Scientist: The target is a ChrR cupin-like domain-containing protein: MSFGLKQFEFHNPVGWRQISPGIEELTLNDDGNGRRTVLQKYAPGASTSIVHEHTYFEEVYLAEGSLTDITLNQTWQKGAYAFRHPGMKHGPYISVNGCVMFVVSTPSSN

The starting antibody Fv, numbered sequentially along each chain, is: VH: EVQLVESGGGLVQPGGSLRLSCAASGYTSTYYTNHWVRQAPGKGLEWVGYNLPSIGLDNYNEKFKGRFTISSDKSKNTAYLQMNSLRAEDTAVYYCSRRELNKNKQYWGQGTLVTVSS VL: DIQMTQSPSSLSASVGDRVTITCRASQAIDFALAWYQQKPGKAPKLLIYSADNLQTGVPSRFSGSGSGTDFTLTISSLQPEDFATYYCQERYILPYTFGQGTKVEIK

The predicted pose of the binder on its target:
């Protein structure tokens, strides 16, 4: 789903897609050139199994619930914000009680 | 409240095998990691690896790859470190540590000594 | 592997002194650094996680700072129970490497 004609929109839960077991994603905006805004939703107990690394800037706002970085053994609560530089290693993650995150990806060049 | 007790250490010949146990008592959650850390006599700490039983995630120090395996038995609330092809340099105190992922709590056992000597 | 170098290897200090221990990583590890205290014959105890977060139950005289490659553990007013060896550990790239330790002796 692409947003673009209004200053504010209420999004509908239609358009969530599962990107891995227990983790769904809703695309809010995508320019096709690496600039993306999504919501991610973790069901209770959902996890990732790898250390994440990517070539773009990533910003995350934890809108609901909690998220645990398994490597650091650190749990972030609703209201937490993360800014991740290209090449930064992070995770894997588990959300014991489930969470919703607002995630912005920004290209690292140009 | 939560207590970890390591056992199974002792004297073993080079090339031998030993299984360490880390039994937990008291309350614990479903989501936790079991870490193993060792310390050779008079030396510093060395991370061995961990497992996360609820999702089957395991990570090891590559130095021990193929020789050491971390496992757990949920019904006994016990983690294990299986050590094979032991060498003199594996002589150390082995500590287990349990980390509860959603409660920011970490527990340690008292350590168990493994001596690898002819 | 990332190498973690602590300075100094040992130190002697008096009760009430401010003590500073440094840890240098061989490559940038962002904030993925923990500090541990270990007393003779005991298991390690986590003091600081993610560079500057105080573990629950650890006295407020302990603090951590730094990011990237250079990290510091500070004890603002050394107490008799702080006689111990202190280790840093990176948690950025497997294997998670400890520093060699800093022994703090109380005089």
């Amino acid at each position: 789903m692409s947003f673009g004609l209004k200053q504010f929109e209420f999004h509908n839960p239609v358009g969530w897609r599962q990107i891995s077991p227990g983790i769904e994603e809703l695309t809010l905006n995508d320019d096709g050139n690496g600039r993306r805004t999504v919501l991610q939703k973790y069901a209770p107990g959902a996890s990732t199994s790898i250390v994440h690394e990517h070539t773009y800037f990533e910003e995350v706002y934890l809108a609901e619930g909690s998220l645990t970085d398994i490597t650091l053994n650190q749990t972030w609560q609703k209201g937490a914000y993360a800014f991740r530089h290209p090449g930064m290693k992070h995770g894997p993650y588990i959300s014991v009680n489930g969470c919703v995150m607002f995630v912005v990806s920004t290209p690292s060049s140009n | 409240e939560v207590q970890l007790v390591e056992s199974g250490g002792g004297l073993v010949q080079p090339g031998g095998s030993l299984r360490l146990s880390c039994a937990a008592s008291g309350y614990t959650s479903t989501y936790y990691t079991n870490h193993w850390v060792r310390q050779a006599p008079g030396k510093g700490l060395e991370w061995v690896g961990y497992n996360l039983p609820s999702i089957g995630l395991d990570n090891y120090n590559e130095k021990f790859k193929g020789r050491f395996t971390i496992s757990s038995d949920k019904s006994k609330n016990t983690a294990y470190l299986q050590m094979n092809s032991l060498r003199a340099e594996d002589t150390a105190v082995y500590y287990c540590s349990r980390r509860e992922l959603n409660k920011n709590k970490q527990y340690w056992g008292q350590g168990t000594l493994v001596t690898v000597s002819s | 592997d990332i190498q973690m170098t602590q300075s100094p290897s040992s130190l002697s200090a008096s009760v009430g002194d401010r003590v500073t221990i440094t840890c240098r990583a061989s490559q940038a590890i962002d904030f993925a650094l923990a500090w541990y205290q270990q007393k003779p014959g005991k298991a390690p105890k986590l003091l600081i996680y993610s560079a500057d977060n105080l573990q629950t139950g650890v006295p407020s005289r302990f603090s951590g700072s730094g990011s990237g490659t250079d990290f510091t553990l500070t004890i603002s007013s050394l107490q008799p129970e702080d006689f111990a060896t202190y280790y840093c550990q990176e948690r950025y790239i497997l294997p998670y490497t400890f520093g060699q330790g800093t022994k703090v002796e109380i005089k």

Colleague: Every structure and binding outcome here comes from prediction rather than measurement.

Scientist: VH Arg99, in CDR-H3, only grazes target Asn73. Does Arg99Trp reduce binding?

Colleague: No, it increases predicted binding. Tryptophan rests against target Asn73, probably because its broad ring offers more packing surface than flexible arginine. This becomes the best design so far, and we carry it forward.

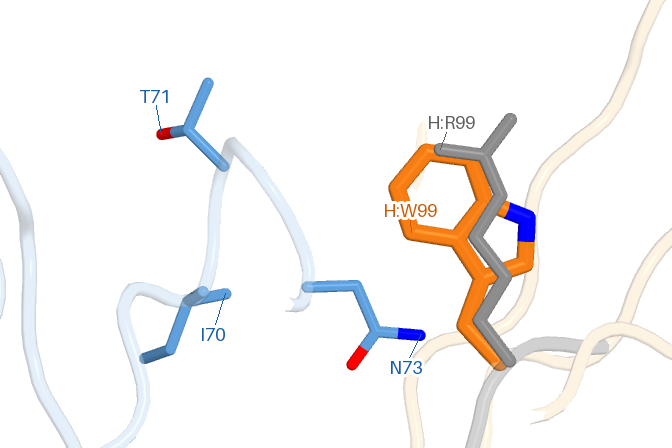
VH Arg99Trp, with the old side chain gray, the new one orange, and target Ile70, Thr71 and Asn73 blue. In every panel, a dashed line is a polar contact in that particular model; the description keeps to bonds found in a majority of the models.

Scientist: VL Phe31, in CDR-L1, lies against target Leu72 and Met88. Is Phe31Asp affinity-enhancing, affinity-reducing or affinity-neutral?

Colleague: Affinity-reducing, in the prediction. Aspartate makes no lasting contact, and a small, charged group may be poorly suited to this hydrophobic patch. Phenylalanine stays.

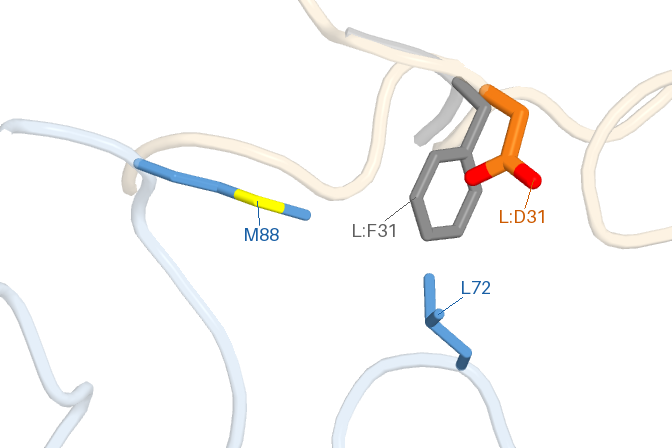
VL Phe31Asp beside target Leu72 and Met88.

Scientist: VH Ser54, in CDR-H2, has no stable contact with the target. Is Ser54Ala better, worse or a tie against the best design so far?

Colleague: A predicted tie. Alanine does not engage the target either, so the hydroxyl seems dispensable. The mutation is not kept.

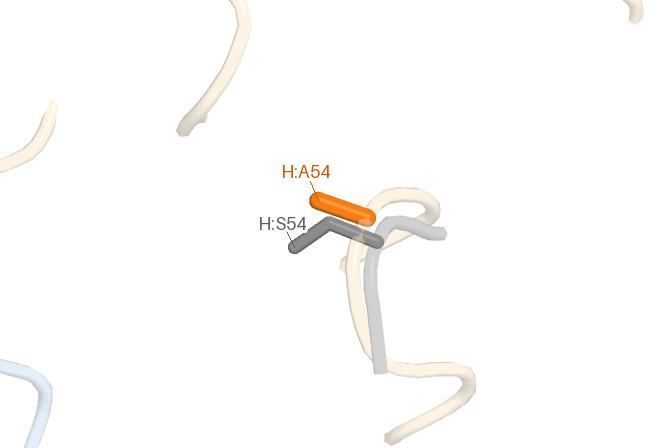
VH Ser54Ala, with no target residue near enough to show.

Scientist: VH Leu57 touches target Ser49, VH Asn102 touches target Val96, and VL Arg91, in CDR-L3, hydrogen-bonds to the backbone of target Leu72. Does combining VH Leu57Ser, VH Asn102Asp and VL Arg91Phe reduce binding?

Colleague: Yes, predicted binding falls, so all three are dropped. Aspartate keeps target Val96 and adds a hydrogen bond to Asn97, while phenylalanine trades the backbone bond for packing against target Thr71 and Leu72. Serine hardly reaches target Ser49, and VH Leu52 loses target Ile70. The losses may outweigh the gains, but no single mutation can be blamed.

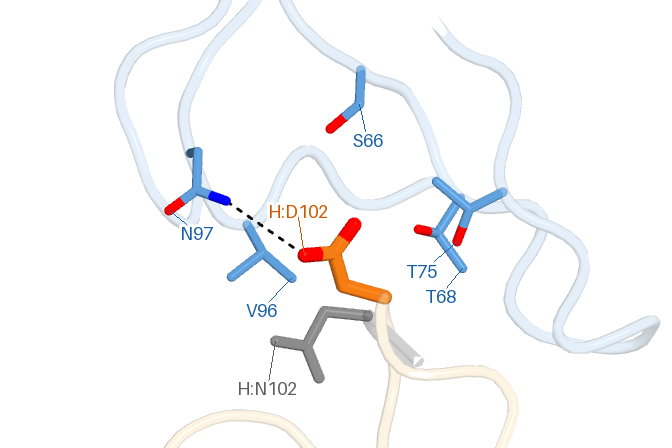
VH Asn102Asp near target Ser66, Thr68, Thr75, Val96 and Asn97.

Scientist: Back at VL Phe31, which meets target Leu72 and Met88, how would you categorise Phe31Tyr?

Colleague: Affinity-neutral, as modelled, and it is not adopted. Tyrosine also loses steady contact, so that loss alone cannot explain the aspartate result. Keeping an aromatic ring, or avoiding a charge, may matter more.

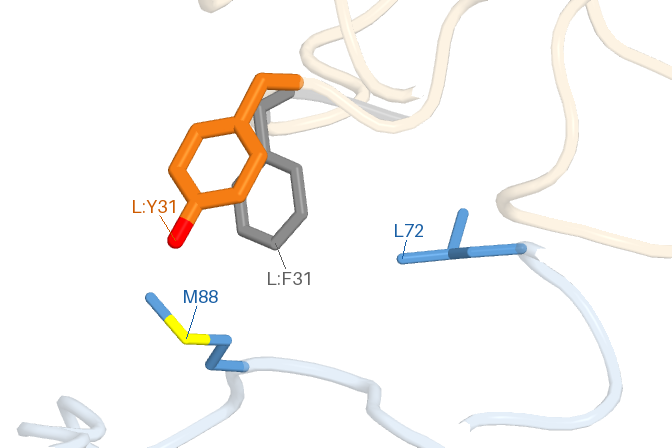
VL Phe31Tyr beside target Leu72 and Met88.

Scientist: VH Asn104, in CDR-H3, just brushes target Asn73. Is Asn104Lys better, worse or a tie?

Colleague: Far worse in the prediction, so asparagine stays. Lysine hydrogen-bonds to the backbone of target Asn73, VH Asn102 to target Thr68 and Thr75, and VL Tyr96 to the backbone of target Thr71. However, VH Leu101 loses target Ile70 and Ile94, and VH Tyr31 loses target Gly45. The extra bonds apparently cannot replace that packing.

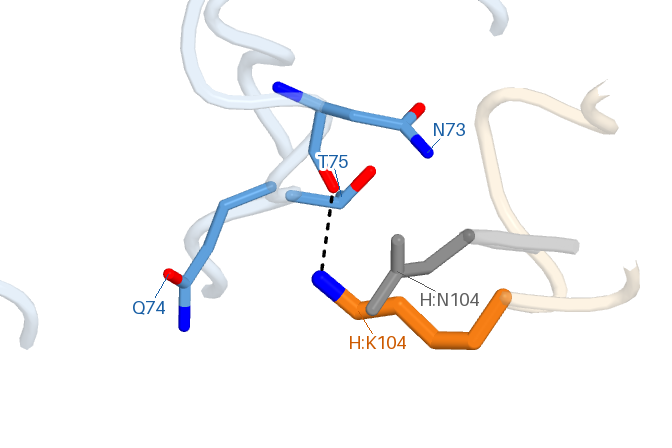
VH Asn104Lys with target Asn73, Gln74 and Thr75.

Scientist: VH Tyr31, in CDR-H1, covers target Gly45, Ile94 and Val96. VL Arg91 bonds to the backbone of target Leu72, and VL Tyr96 touches target Thr71. Does VH Tyr31Asn with VL Arg91Gly and Tyr96Phe reduce binding?

Colleague: Yes, predicted binding drops sharply, and the candidate is set aside. It has no reliable placement on the target, so its contacts are unknown. Removing two large interface side chains is a plausible cause.

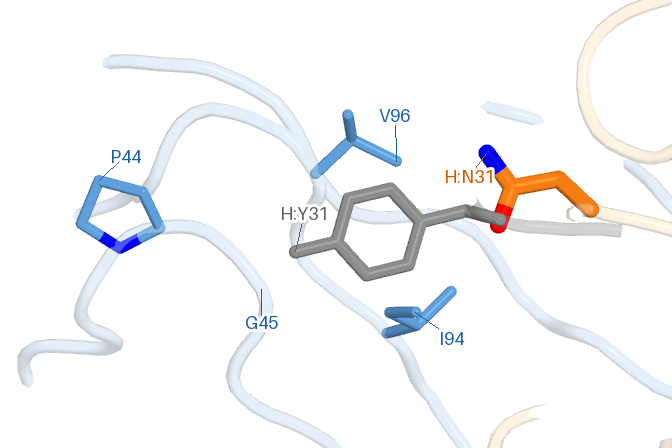
VH Tyr31Asn with target Pro44, Gly45, Ile94 and Val96.

Scientist: VH Ile55 and Leu57 meet target Ser47 and Ser49 respectively, while VH Leu101 nestles against target Thr68, Ile70 and Ile94. Which category fits VH Ile55Phe, Leu57Thr and Leu101Asp together?

Colleague: Strongly affinity-reducing, by prediction, and none is kept. No convincing bound arrangement emerges. Burying aspartate beside two isoleucines is probably costly, though the other mutations may contribute.

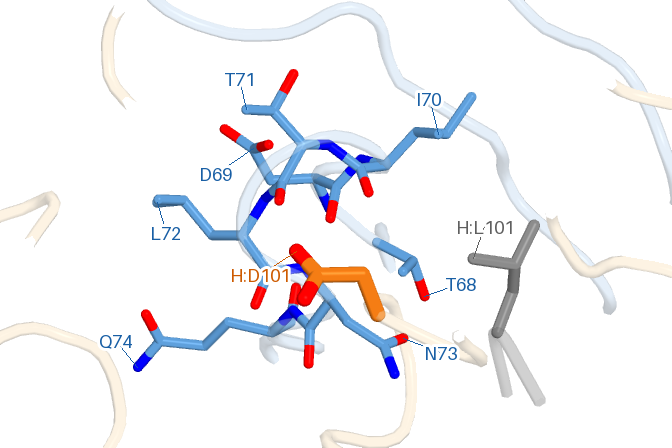
VH Leu101Asp, overlaid on the earlier design's pose, with target Thr68 through Gln74.

Scientist: VH Tyr31 contacts target Gly45, Ile94 and Val96, VH Asn104 grazes target Asn73, and VL Phe31 meets target Leu72 and Met88. How would you tag VH Tyr31Trp and Asn104Lys with VL Phe31Val?

Colleague: Far worse, as computed, and it is discarded. The complex is too uncertain to read contacts from. The lysine is already damaging alone, so this says little about the other two mutations.

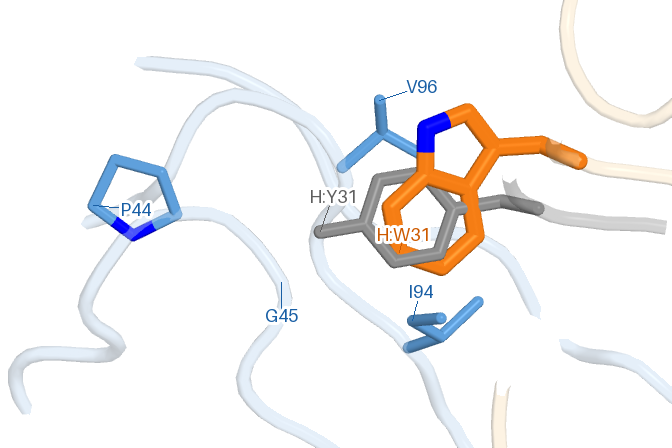
VH Tyr31Trp with target Pro44, Gly45, Ile94 and Val96.

Scientist: VH Ile55 sits against target Ser47. Does Ile55Tyr alone reduce binding?

Colleague: Yes, the predicted loss is large, so isoleucine stays. No dependable binding position emerges. A bulky ring may not fit against this target loop, which could also apply to the earlier phenylalanine here.

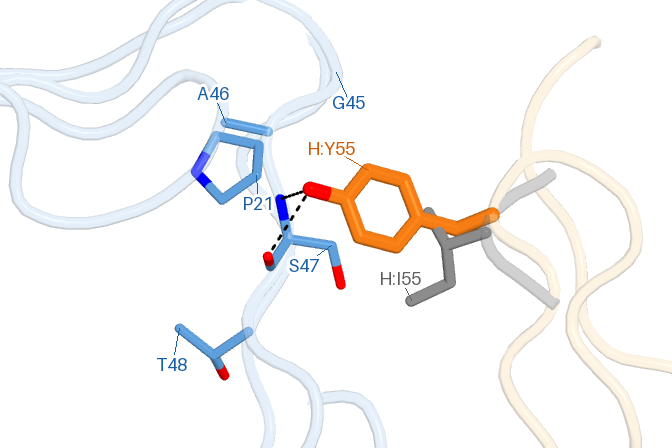
VH Ile55Tyr near target Pro21 and Gly45 through Thr48.

Scientist: VH Leu101 touches target Thr68, Ile70 and Ile94, VL Phe31 touches target Leu72 and Met88, and VL Tyr96 touches target Thr71. How would you categorise VH Leu101Phe with VL Phe31Met and Tyr96Lys?

Colleague: Affinity-reducing in the model, so the best design so far stands. Phenylalanine reaches target Thr68, Ile94 and Val96, and its backbone bonds to target Thr75, but it misses Ile70. Methionine finds no stable contact, while lysine packs against target Thr71 and bonds to its backbone. Leucine may fit its patch better, but the effects are not separated.

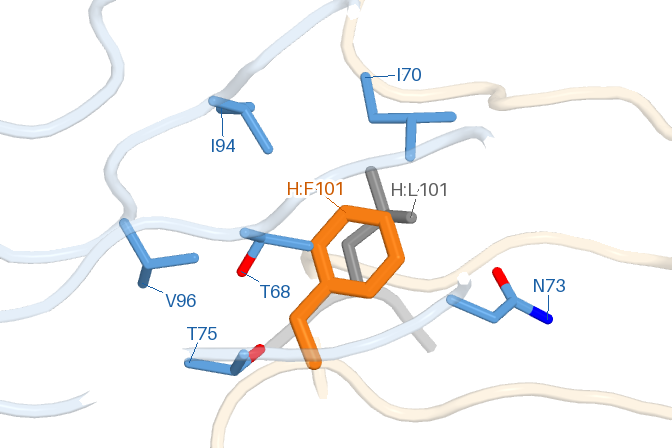
VH Leu101Phe among target Thr68, Ile70, Thr75, Ile94 and Val96.

Scientist: VH Asn102, in CDR-H3, rests on target Val96. Is Asn102Thr better, worse or a tie?

Colleague: Worse, as predicted, so it is dropped. Threonine still touches target Val96, and VH Asn104 gains a hydrogen bond to target Asn73, but VH Leu101 again loses target Ile70 and Ile94. Changing the leucine's neighbour may shift the loop and unseat it.

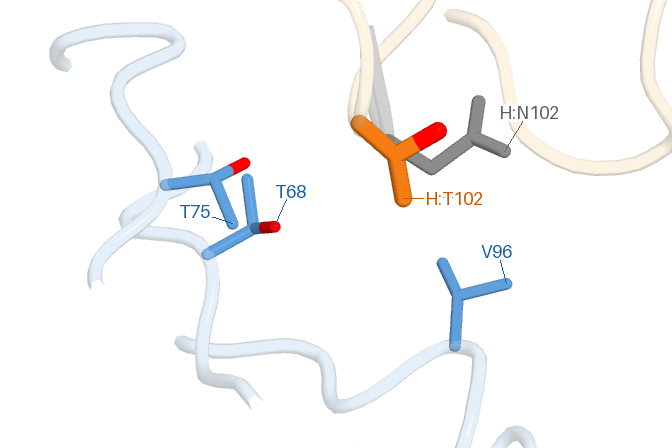
VH Asn102Thr with target Thr68, Thr75 and Val96.

Scientist: VH Asn102 contacts target Val96, while VH Asn104 and VL Asn53, in CDR-L2, skim target Asn73 and Gln74 respectively. Do VH Asn102Glu and Asn104Tyr with VL Asn53Lys reduce binding?

Colleague: Yes, modelled binding weakens, and none is retained. Glutamate hydrogen-bonds to target Ser66 and packs against Thr75 and Val96. Tyrosine lies against target Gln74, bonding to it and to the Thr75 backbone, while lysine makes no steady contact. VL Tyr96 gains a bond to the backbone of target Thr71. Yet VH Leu101 loses both target isoleucines, and VL Phe31 loses target Leu72. Again, lost packing seems to outweigh new polar contacts.

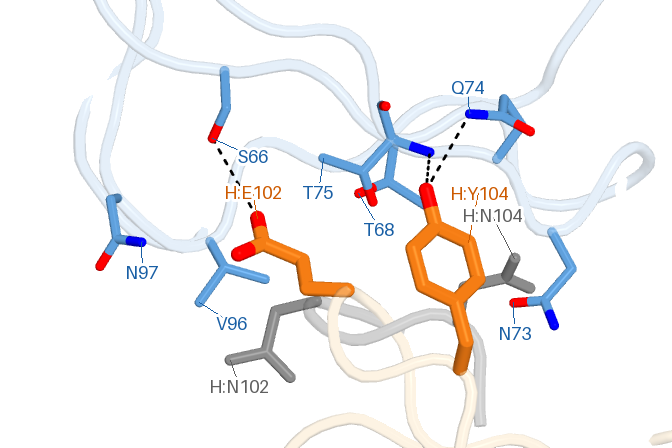
VH Asn102Glu and Asn104Tyr with target Ser66, Asn73, Gln74, Thr75 and Val96.

Scientist: VH Ile55 meets target Ser47, VH Asn102 meets target Val96, and VL Asp30, in CDR-L1, grazes target Met88. Which category fits VH Ile55Asn and Asn102Phe with VL Asp30Ile?

Colleague: Affinity-reducing, by prediction, so it is left behind. The new asparagine hydrogen-bonds to target Ser47, phenylalanine covers target Thr75 and Val96, and isoleucine has no lasting contact. VL Tyr96 bonds to the backbone of target Thr71, but VH Leu52, VL Tyr49 and VL Arg91 lose their links to target Ile70, Gln74 and Leu72 respectively. These scattered losses suggest a shifted interface.

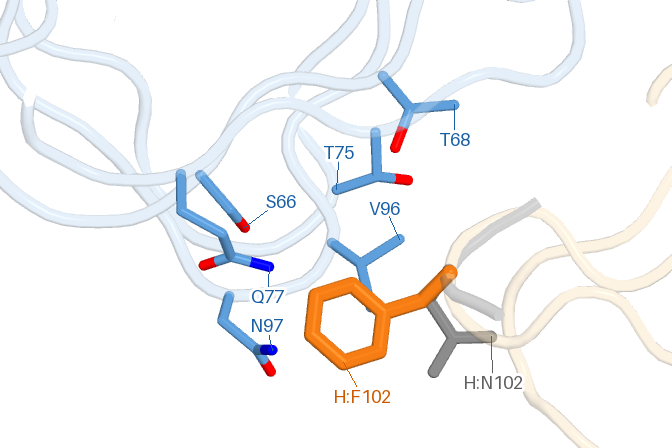
VH Asn102Phe near target Thr68, Thr75 and Val96.

Scientist: VH Leu52, in CDR-H2, contacts target Ile70, while VL Asp30 and Ala32 lightly touch target Met88 and Leu72 respectively. Is VH Leu52Ala with VL Asp30Tyr and Ala32Gly better, worse or a tie?

Colleague: Better in the prediction, making it the best design so far. Tyrosine packs against target Met88, glycine still only brushes target Leu72, and alanine gives up target Ile70. VL Tyr96 gains a hydrogen bond to the backbone of target Thr71. An aromatic ring suits methionine and may explain the gain, but the three mutations cannot be credited separately.

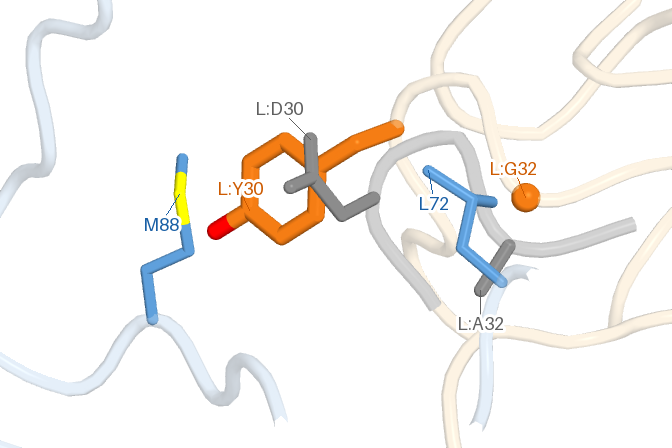
VL Asp30Tyr and Ala32Gly beside target Leu72 and Met88.

Scientist: Which design is best overall?

Colleague: The one carrying VH Leu52Ala and Arg99Trp with VL Asp30Tyr and Ala32Gly. It is predicted to bind far better than the start, with moderate confidence in its interface: VH: EVQLVESGGGLVQPGGSLRLSCAASGYTSTYYTNHWVRQAPGKGLEWVGYNAPSIGLDNYNEKFKGRFTISSDKSKNTAYLQMNSLRAEDTAVYYCSRWELNKNKQYWGQGTLVTVSS VL: DIQMTQSPSSLSASVGDRVTITCRASQAIYFGLAWYQQKPGKAPKLLIYSADNLQTGVPSRFSGSGSGTDFTLTISSLQPEDFATYYCQERYILPYTFGQGTKVEIK

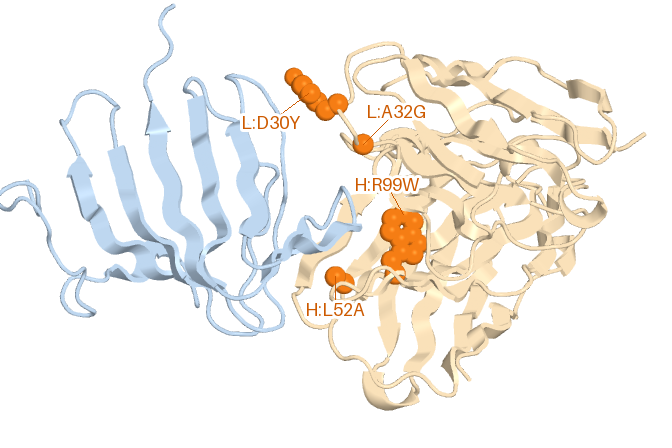
The final complex, with the target pale blue, the binder pale orange and the mutated side chains as orange spheres.

Scientist: What does this target want from a binder?

Colleague: The predictions favor hydrophobic packing, with VH Leu101 on target Thr68, Ile70 and Ile94, and VH Tyr31 on target Gly45, Ile94 and Val96. They favor tryptophan at VH 99 against target Asn73 and, less certainly, tyrosine at VL 30 against target Met88. Aliphatic VH Ile55 and Leu57 cover target Ser47, Ser49 and Ile70.

Around these, VL Arg91, Tyr92 and Tyr96 hydrogen-bond to the target backbone at Leu72, Lys89 and Thr71, while VL Tyr49 and Ser50 hold target Gln74, though none is tested alone.

The predictions favor keeping asparagine at VH 102 and 104, and avoiding a bulky ring at VH 55, lysine at VH 104 and aspartate at VL 31. Above all, they disfavor gaining hydrogen bonds at the expense of the packing around VH Leu101.